# Side-chain changes in a minibinder against the molybdopterin synthase sulfur carrier subunit

The starting design is a 92-residue minibinder that lays its second and fourth helices against the molybdopterin synthase sulfur carrier subunit from Bacillales. All structures and outcomes here are computed predictions, with no experiment behind them.

Target sequence: MESKIKVLCFADLGEKLGRSLEIPAETDLTAAELRQRVIKLYPQFQSDLQSCLIAVNQEYATGETMVNTGDEIAFIPPVSGG

Starting binder: PYLALVAAVDPGSVEGVRRVLFTLLRAAQYPVKYGPQDSFTPESRDLYEAMKRLHRIIQANPRIRRRLRGHAELLDLLIKILRRMEERAAAQ

A model of the two together, with the target as the first chain:
């Protein structure tokens, strides 16, 4: 059975990609690698995905933060002026 | 300053609440990104308290909650992130 990482997409990103994604993950990934996998699945939203902050278990992550199945992952788009 | 913005908002005004919400959301994305030294400053505490109060205002009004659902959900996440930052700062 293939392991999957659940990714939550907030605000406008959620409207574009869906509020919850499941990304196949066979090995441990960094947050940067996870971003690239999501971009490969949704290349039309590459710009949006590159500009997002990533949070892992309610903490902001760097590109080097490790991500595992069972972690709560959030993609947070920049909030525009409204 | 952020608590003052929330204190001044008309809690029944969708547009008023929306403007304050976006102000707080933008602020929460920047201070937490820079937070190595004193990652939970007095300004961060003011913002954190303001965000919690605005969240209560939004949740108390079903029409506003429905109209602002996507960004209210983001507000809730950022509150949790700031709580974790406060806990880490206190542990150091």
């Amino acid at each position: 059975m293939e392991s999957k990482i659940k990714v939550l997409c907030f605000a406008d990103l959620g409207e574009k990609l869906g509020r919850s994604l499941e990304i196949p993950a066979e090995t441990d990934l960094t947050a940067a690698e996870l971003r690239q996998r999501v971009i490969k699945l949704y290349p039309q939203f590459q710009s949006d995905l590159q500009s997002c902050l990533i949070a892992v278990n309610q903490e902001y992550a760097t590109g080097e933060t490790m991500v595992n199945t069972g972690d709560e992952i959030a993609f947070i788009p920049p909030v525009s002026g409204g | 300053p952020y608590l003052a913005l929330v204190a001044a908002v008309d809690p029944g005004s969708v547009e008023g609440v929306r403007r304050v919400l976006f102000t707080l959301l933008r602020a929460a994305q920047y201070p937490v990104k820079y937070g190595p030294q004193d990652s939970f400053t007095p300004e961060s505490r003011d913002l954190y308290e303001a965000m919690k109060r605005l969240h209560r205002i939004i949740q108390a009004n079903p029409r506003i909650r429905r109209r602002l659902r996507g960004h209210a959900e983001l507000l809730d996440l950022l509150i949790k992130i700031l709580r974790r930052m406060e806990e880490r700062a206190a542990a150091q």

On binder helix 2, F22, L25 and R26 gather around target V79, while binder Q29 rests on target L53 and hydrogen-bonds to the target backbone at P77 and V79.

On helix 4, binder L74 and L77 cover the hydrophobic target residues F10 and I76. Nearby, binder H71 touches target A11, and binder E73 forms a salt bridge with target R19. Further along, binder K80, I81, R84 and R88 line the target's Q58, E59 and Y60 loop.

## Trial 1: H71M and I81S

Changing H71M and I81S together is expected to hurt badly. Binder H71 originally meets target A11, and binder I81 lies against target Q58 and Y60. The variant cannot be placed reliably, so there are no new contacts to interpret. A small, polar serine plausibly gives up isoleucine's packing, but either change could be responsible.

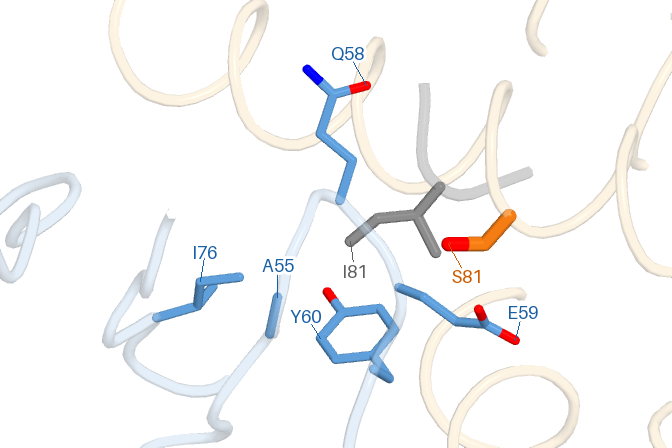
Binder I81S near target A55, Q58, E59, Y60 and I76, with the old side chain gray, the new one orange and target residues blue. Only one of the repeated predictions is pictured each time, with dashes for its possible hydrogen bonds; some don't hold up in repeat predictions, and the text doesn't count them.

## Trial 2: M85R

M85R is predicted to be neutral. Neither methionine nor arginine at this helix 4 position keeps a steady contact with the target, so the added charge has no partner in this pose. Binder R84 stops packing against target E59, at no evident cost. The starting design remains the running best.

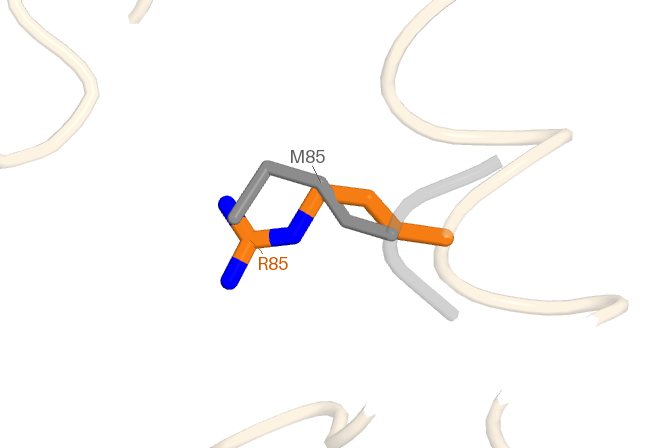
Binder M85R, with no target residue close enough to draw.

## Trial 3: V32E and I81L

With V32E and I81L, the design is far less likely to bind, by the model. Beforehand, binder V32 on helix 2 has no lasting target contact, while binder I81 meets target Q58 and Y60. Afterward, there is no trustworthy bound arrangement. The new negative charge or leucine's different branching could be at fault, and the contacts cannot say which.

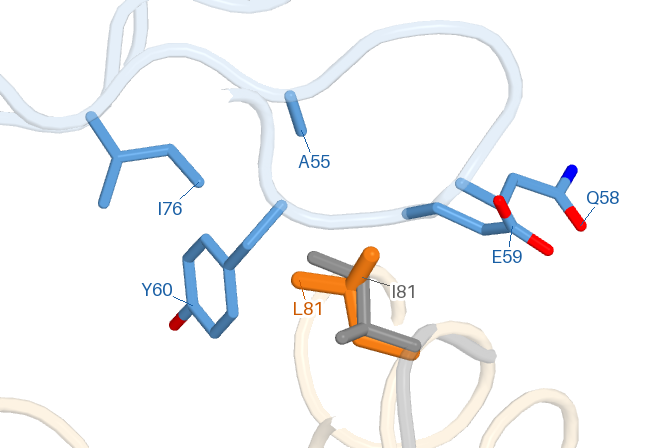
Binder I81L, laid onto the earlier design's pose, beside target A55, Q58, E59, Y60 and I76.

## Trial 4: L74F and R84T

L74F with R84T makes a much poorer predicted binder. Phenylalanine at binder 74 keeps leucine's contacts with target F10 and I76 and also reaches V79. Threonine at binder 84 still touches target E59 but loses Q58, and it removes a positive charge beside an acidic residue. That loss may outweigh the added packing, or the ring may fit awkwardly.

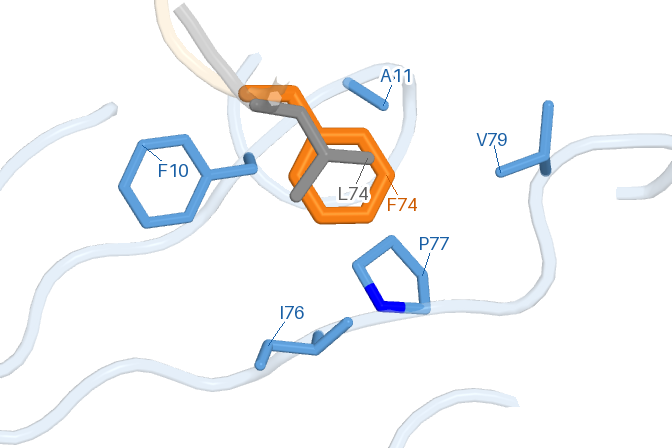
Binder L74F among target F10, A11, I76, P77 and V79.

## Trial 5: V32I and L77Y

The pair V32I and L77Y is predicted to be beneficial. The slightly larger isoleucine at binder 32 reaches target Y60. Tyrosine at binder 77 retains the contacts with target F10 and I76, adds Q58 and A74, and hydrogen-bonds to target E72 and the backbone of Q58. Binder R26 also gains a hydrogen bond to the target G81 backbone.

Tyrosine seems suited to a hydrophobic patch with a polar rim, since its ring can cover the patch while its hydroxyl bonds at the edge. Neither change is tested alone, and both carry forward in the running best.

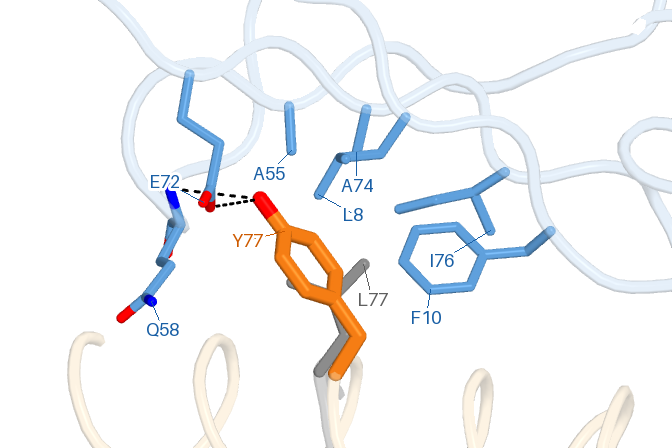
Binder L77Y with target L8, F10, A55, Q58, E72, A74 and I76.

## Trial 6: P1Q and M85R

Adding P1Q and M85R is expected to help. Binder position 1, in a loop, has no steady target contact before or after. This time binder R85 forms a salt bridge with target E59, which binder Q37 and I81 also now touch, and binder Y77 reaches target A55. In exchange, binder Q29 loses target L53 and its bond to the P77 backbone, and binder I32 leaves target Y60.

M85R alone is neutral in the starting design, so the earlier changes may position the arginine better, though P1Q could also contribute. Both join the running best.

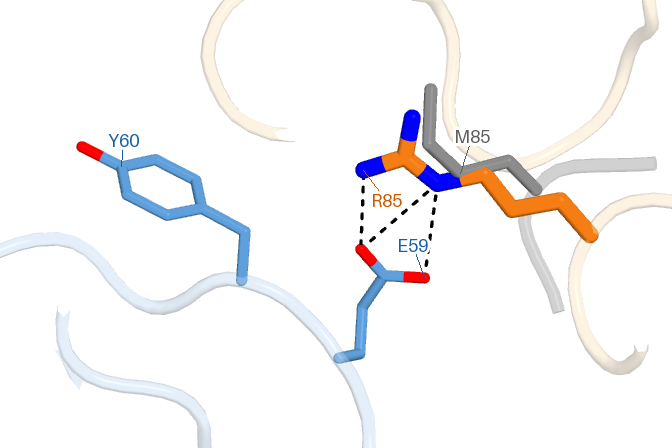
Binder M85R beside target E59 and Y60.

## Trial 7: I81V

On its own, I81V is predicted to be deleterious. Isoleucine touches target Q58 and E59, whereas valine, one carbon smaller, reaches only Q58. Target E59 also loses binder Q37 and its salt bridge with binder R85. It gains a bridge with binder R84, and binder Q29 regains its bond to the target P77 backbone, but these apparently do not compensate. Isoleucine's extra reach probably helps seat helix 4 against this loop.

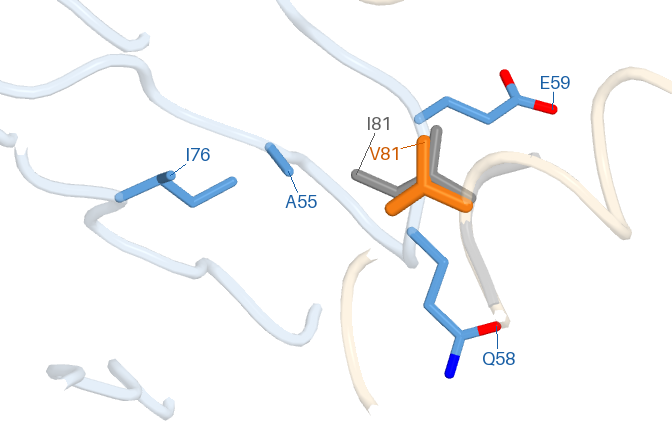
Binder I81V with target A55, Q58, E59 and I76.

## Trial 8: Q29K and G70F

Q29K plus G70F leaves the design less likely to bind, by the model. Binder Q29 only grazes target P77, P78 and V79, and the lysine settles against target L53. Binder G70 hardly reaches target A11, while phenylalanine contacts A11, G14, E15 and R19 and adds a hydrogen bond between its backbone and that of A11. Binder H71 gains target V79 too. These added contacts do not explain the decline.

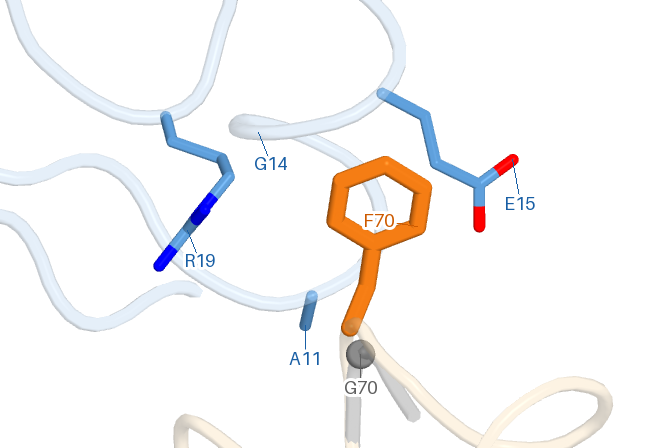
Binder G70F next to target A11, G14, E15 and R19.

## Trial 9: Q29R

The single change Q29R gives a better predicted binder. In place of glutamine's glancing contacts, arginine lies against target L53 and P78 and hydrogen-bonds to the target backbone at S51 and I76. Its long chain and guanidinium group, which can donate hydrogen bonds in several directions, probably let it link separate backbone carbonyls.

Binder H71 also picks up target V79. The gain comes even though binder Q37, I81 and R85 lose their contacts with target E59. The running best now includes R29.

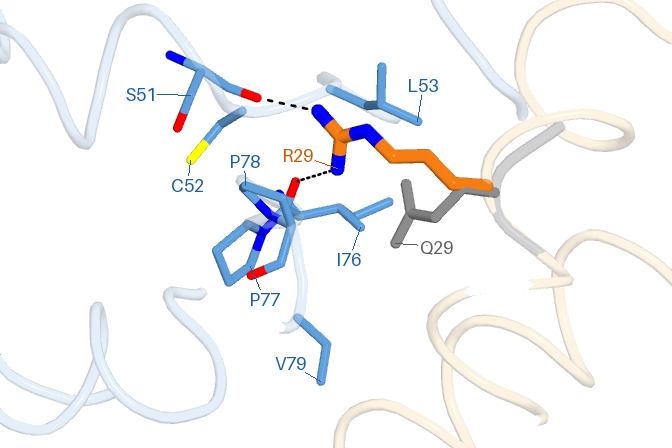
Binder Q29R among target S51, C52, L53, I76, P77, P78 and V79.

## Trial 10: K33F and I81L

Together, K33F and I81L are predicted to be strongly deleterious. On helix 2, binder K33 lies against target L53 and Y60, and phenylalanine keeps both while adding I76. Leucine at binder 81 spreads from target Q58 to A55 and E59 as well.

However, target Q58 loses its backbone hydrogen bond with binder Y77 and its packing with binder K80 and R84. The new shapes may nudge helix 4 out of place, though the blame cannot be divided between them.

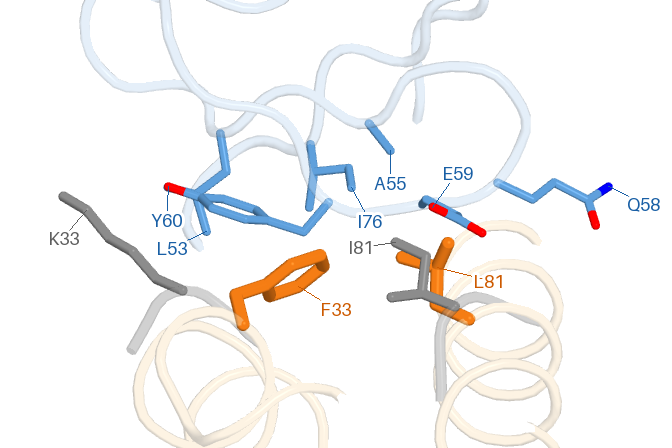
Binder I81L and K33F with target L53, A55, Q58, E59, Y60 and I76.

## Trial 11: R29E

Reversing the charge with R29E is expected to hurt. Glutamate holds no steady target contact, giving up the packing against L53 and P78 and the bonds to the S51 and I76 backbone. A likely reason is that a carboxylate cannot donate hydrogen bonds to carbonyls. Binder H71 also loses target V79. Binder Q37, I81 and R85 recover their contacts with target E59, which is not enough to offset these losses.

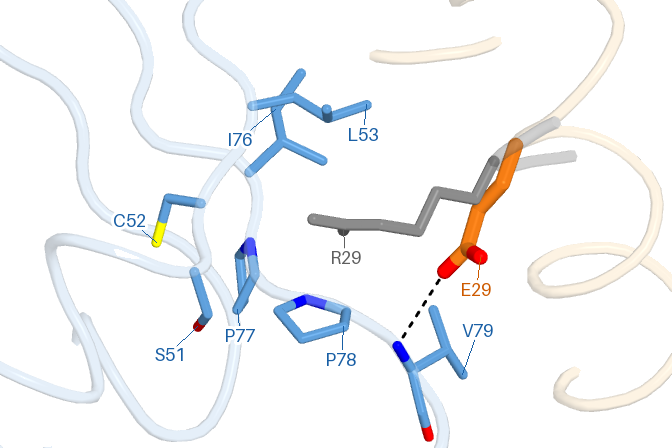
Binder R29E near target S51, C52, L53 and I76 through V79.

## Trial 12: R29Q and Y77E

The variant carrying R29Q and Y77E is a far poorer predicted binder. Glutamine at binder 29 merely brushes the target, undoing the gain of trial 9. Glutamate at binder 77 keeps target F10 and A74 but loses A55, Q58 and I76, along with the backbone hydrogen bond. It also sits close to the like charge of target E72. Repulsion and the cost of putting a charge on a hydrophobic surface probably add to the damage.

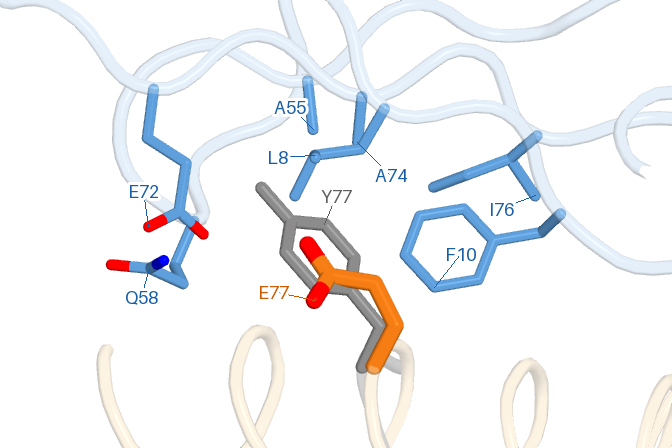
Binder Y77E facing target L8, F10, A55, Q58, E72, A74 and I76.

## Trial 13: Y77W and R84K

By the model, Y77W with R84K is much less likely to bind. Tryptophan reaches target L8 and E72 but loses I76 and tyrosine's hydrogen bond to the Q58 backbone. Lysine at binder 84 preserves the contact with target Q58 and the salt bridge with E59, and adds a bond to the target N57 backbone. Binder R29 loses its bond to target I76.

Since lysine retains much of arginine's role, the bulkier ring is the likelier culprit, though it is not tested separately.

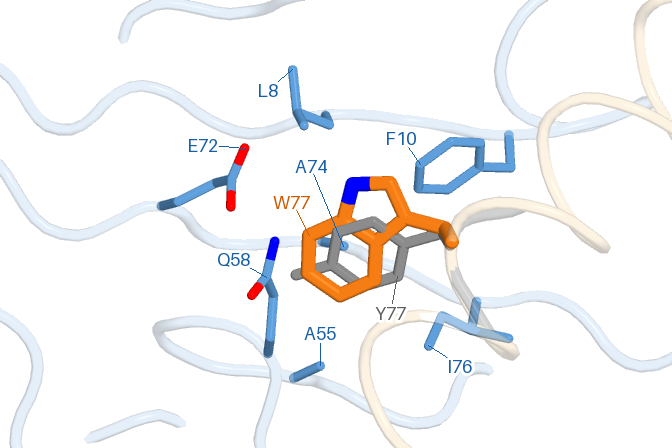
Binder Y77W against target L8, F10, A55, Q58, E72, A74 and I76.

## Trial 14: K33V and E73Q

Combining K33V with E73Q is predicted to be deleterious. Valine at binder 33 still meets target L53 and Y60. Glutamine at binder 73 only skims target F10 and R19, where glutamate packs against the first and forms a salt bridge with the second. Binder R29 again loses its bond to the target I76 backbone. The cost could come from the missing charge pair or from a disturbance along helix 2.

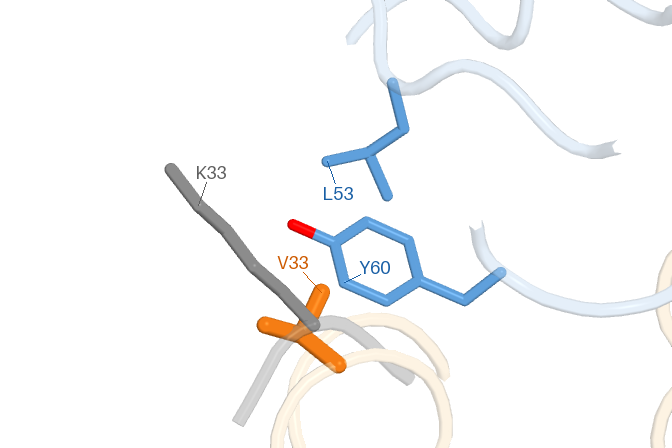
Binder K33V beside target L53 and Y60.

## Trial 15: L25G and I81S

L25G and I81S are expected to hurt severely. In the running best, binder L25 touches target V79 and binder I81 touches target Q58, but the variant has no dependable docked position. Both changes remove hydrophobic bulk, one from each contacting helix, and glycine also tends to destabilize helices. Any of these effects could contribute.

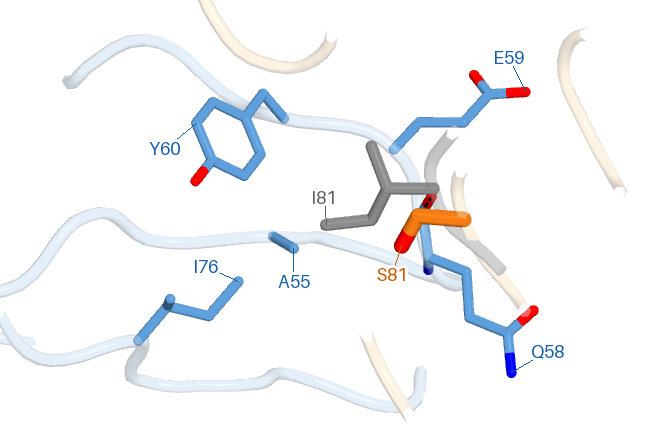
Binder I81S with target A55, Q58, E59, Y60 and I76.

## Trial 16: L25A and K33E

Pairing L25A with K33E yields a poorer predicted binder. Alanine still touches target V79, and glutamate still lies against target L53 and Y60. The losses appear elsewhere: binder R29 drops its bond to target I76, binder H71 leaves target V79, and binder Y77 leaves target A55. A smaller side chain or a reversed charge may shift the fit even while the changed positions keep their partners.

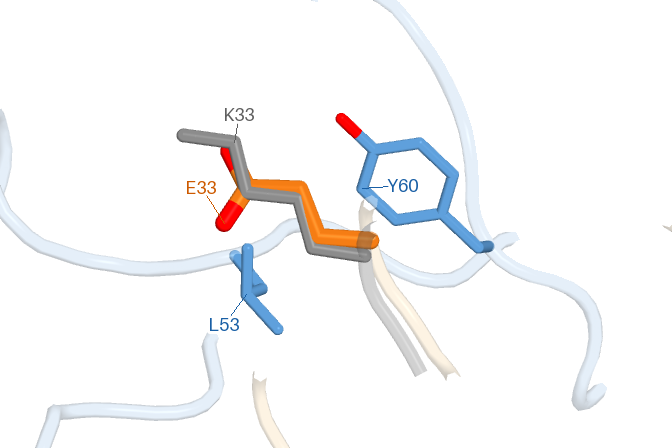
Binder K33E next to target L53 and Y60.

## Trial 17: G70A and E73D

The changes G70A and E73D are predicted to be neutral overall. Alanine at binder 70 packs against target A11, which glycine scarcely reaches. The shorter aspartate at binder 73 loses the packing with target F10 and the salt bridge with R19. Either the effects cancel or neither matters much, so that bridge does not look essential. The running best is unchanged.

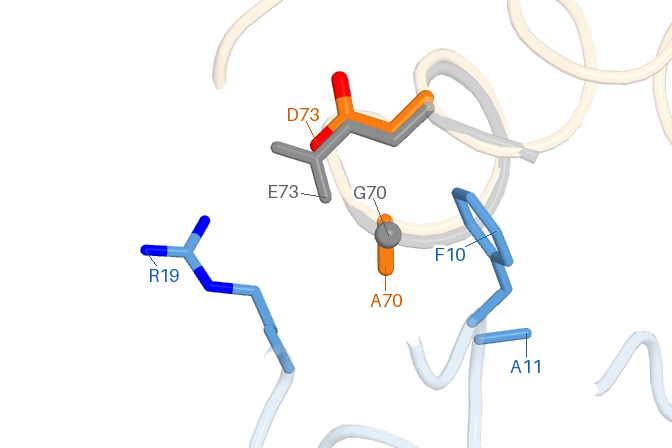
Binder E73D and G70A with target F10, A11 and R19.

## Trial 18: K33V and R84E

K33V with R84E makes binding far less likely, by the model. Valine again keeps target L53 and Y60. Binder R84 packs against target Q58 and E59 and forms a salt bridge with the latter, while glutamate manages only a faint contact with Q58. The drop is larger than in trial 14, which shares K33V, suggesting that an acid facing target E59 is especially costly.

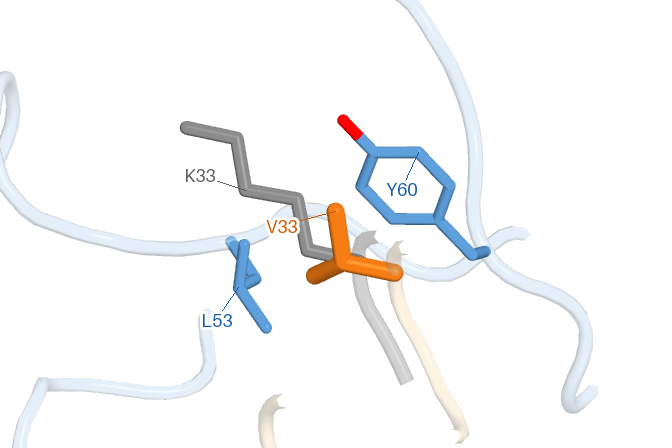
Binder K33V alongside target L53 and Y60.

## The final design and what the target wants

The best design overall comes from trial 9 and carries P1Q, Q29R, V32I, L77Y and M85R. It is a far better predicted binder than the start, with a confidently modelled interface.

Final binder: QYLALVAAVDPGSVEGVRRVLFTLLRAARYPIKYGPQDSFTPESRDLYEAMKRLHRIIQANPRIRRRLRGHAELLDYLIKILRRREERAAAQ

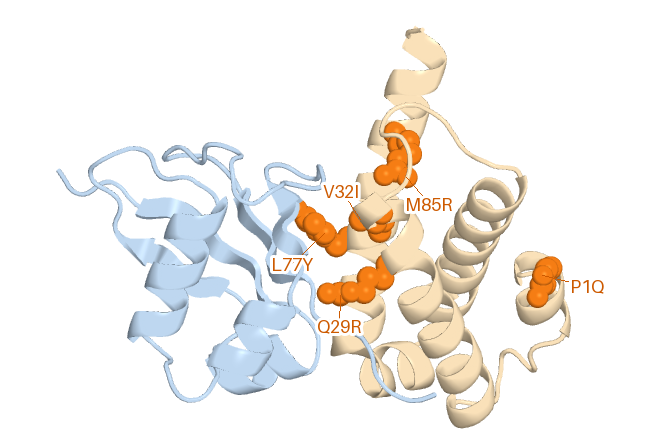
The whole final complex, with the target pale blue, the binder pale orange and side chains that differ from the start as orange spheres.

On binder helix 2, the predictions favor arginine at 29, packing against target L53 and P78 and bonding to the target backbone. This is the only gain traced to a single change. Binder F22, L25 and R26 cover target V79, and binder I32 and K33 cover target Y60. Every variant that shrinks L25 or replaces K33 fares worse, although each carries a second change.

On helix 4, they favor tyrosine at 77, spanning target F10 and I76 and bonding to the Q58 backbone, with binder leucines 74 and 78 alongside. Isoleucine is preferred at binder 81, against target Q58: valine is worse alone, and leucine and serine appear only in much poorer pairs. Binder arginines 84 and 88 supply positive charge for target E59, while binder 70 and 73 tolerate at least one modest paired change.

The predictions argue against acidic residues at binder 29, 77 and 84, and against stripping hydrophobic side chains from the contacting helices. Extra bulk is no shortcut either, since variants with phenylalanine at binder 33, 70 or 74, or tryptophan at 77, all reach new target residues yet are poorer predicted binders. This target appears to favor closely fitted side chains, hydrogen-bond donors for its exposed backbone, and positive charge beside its E59.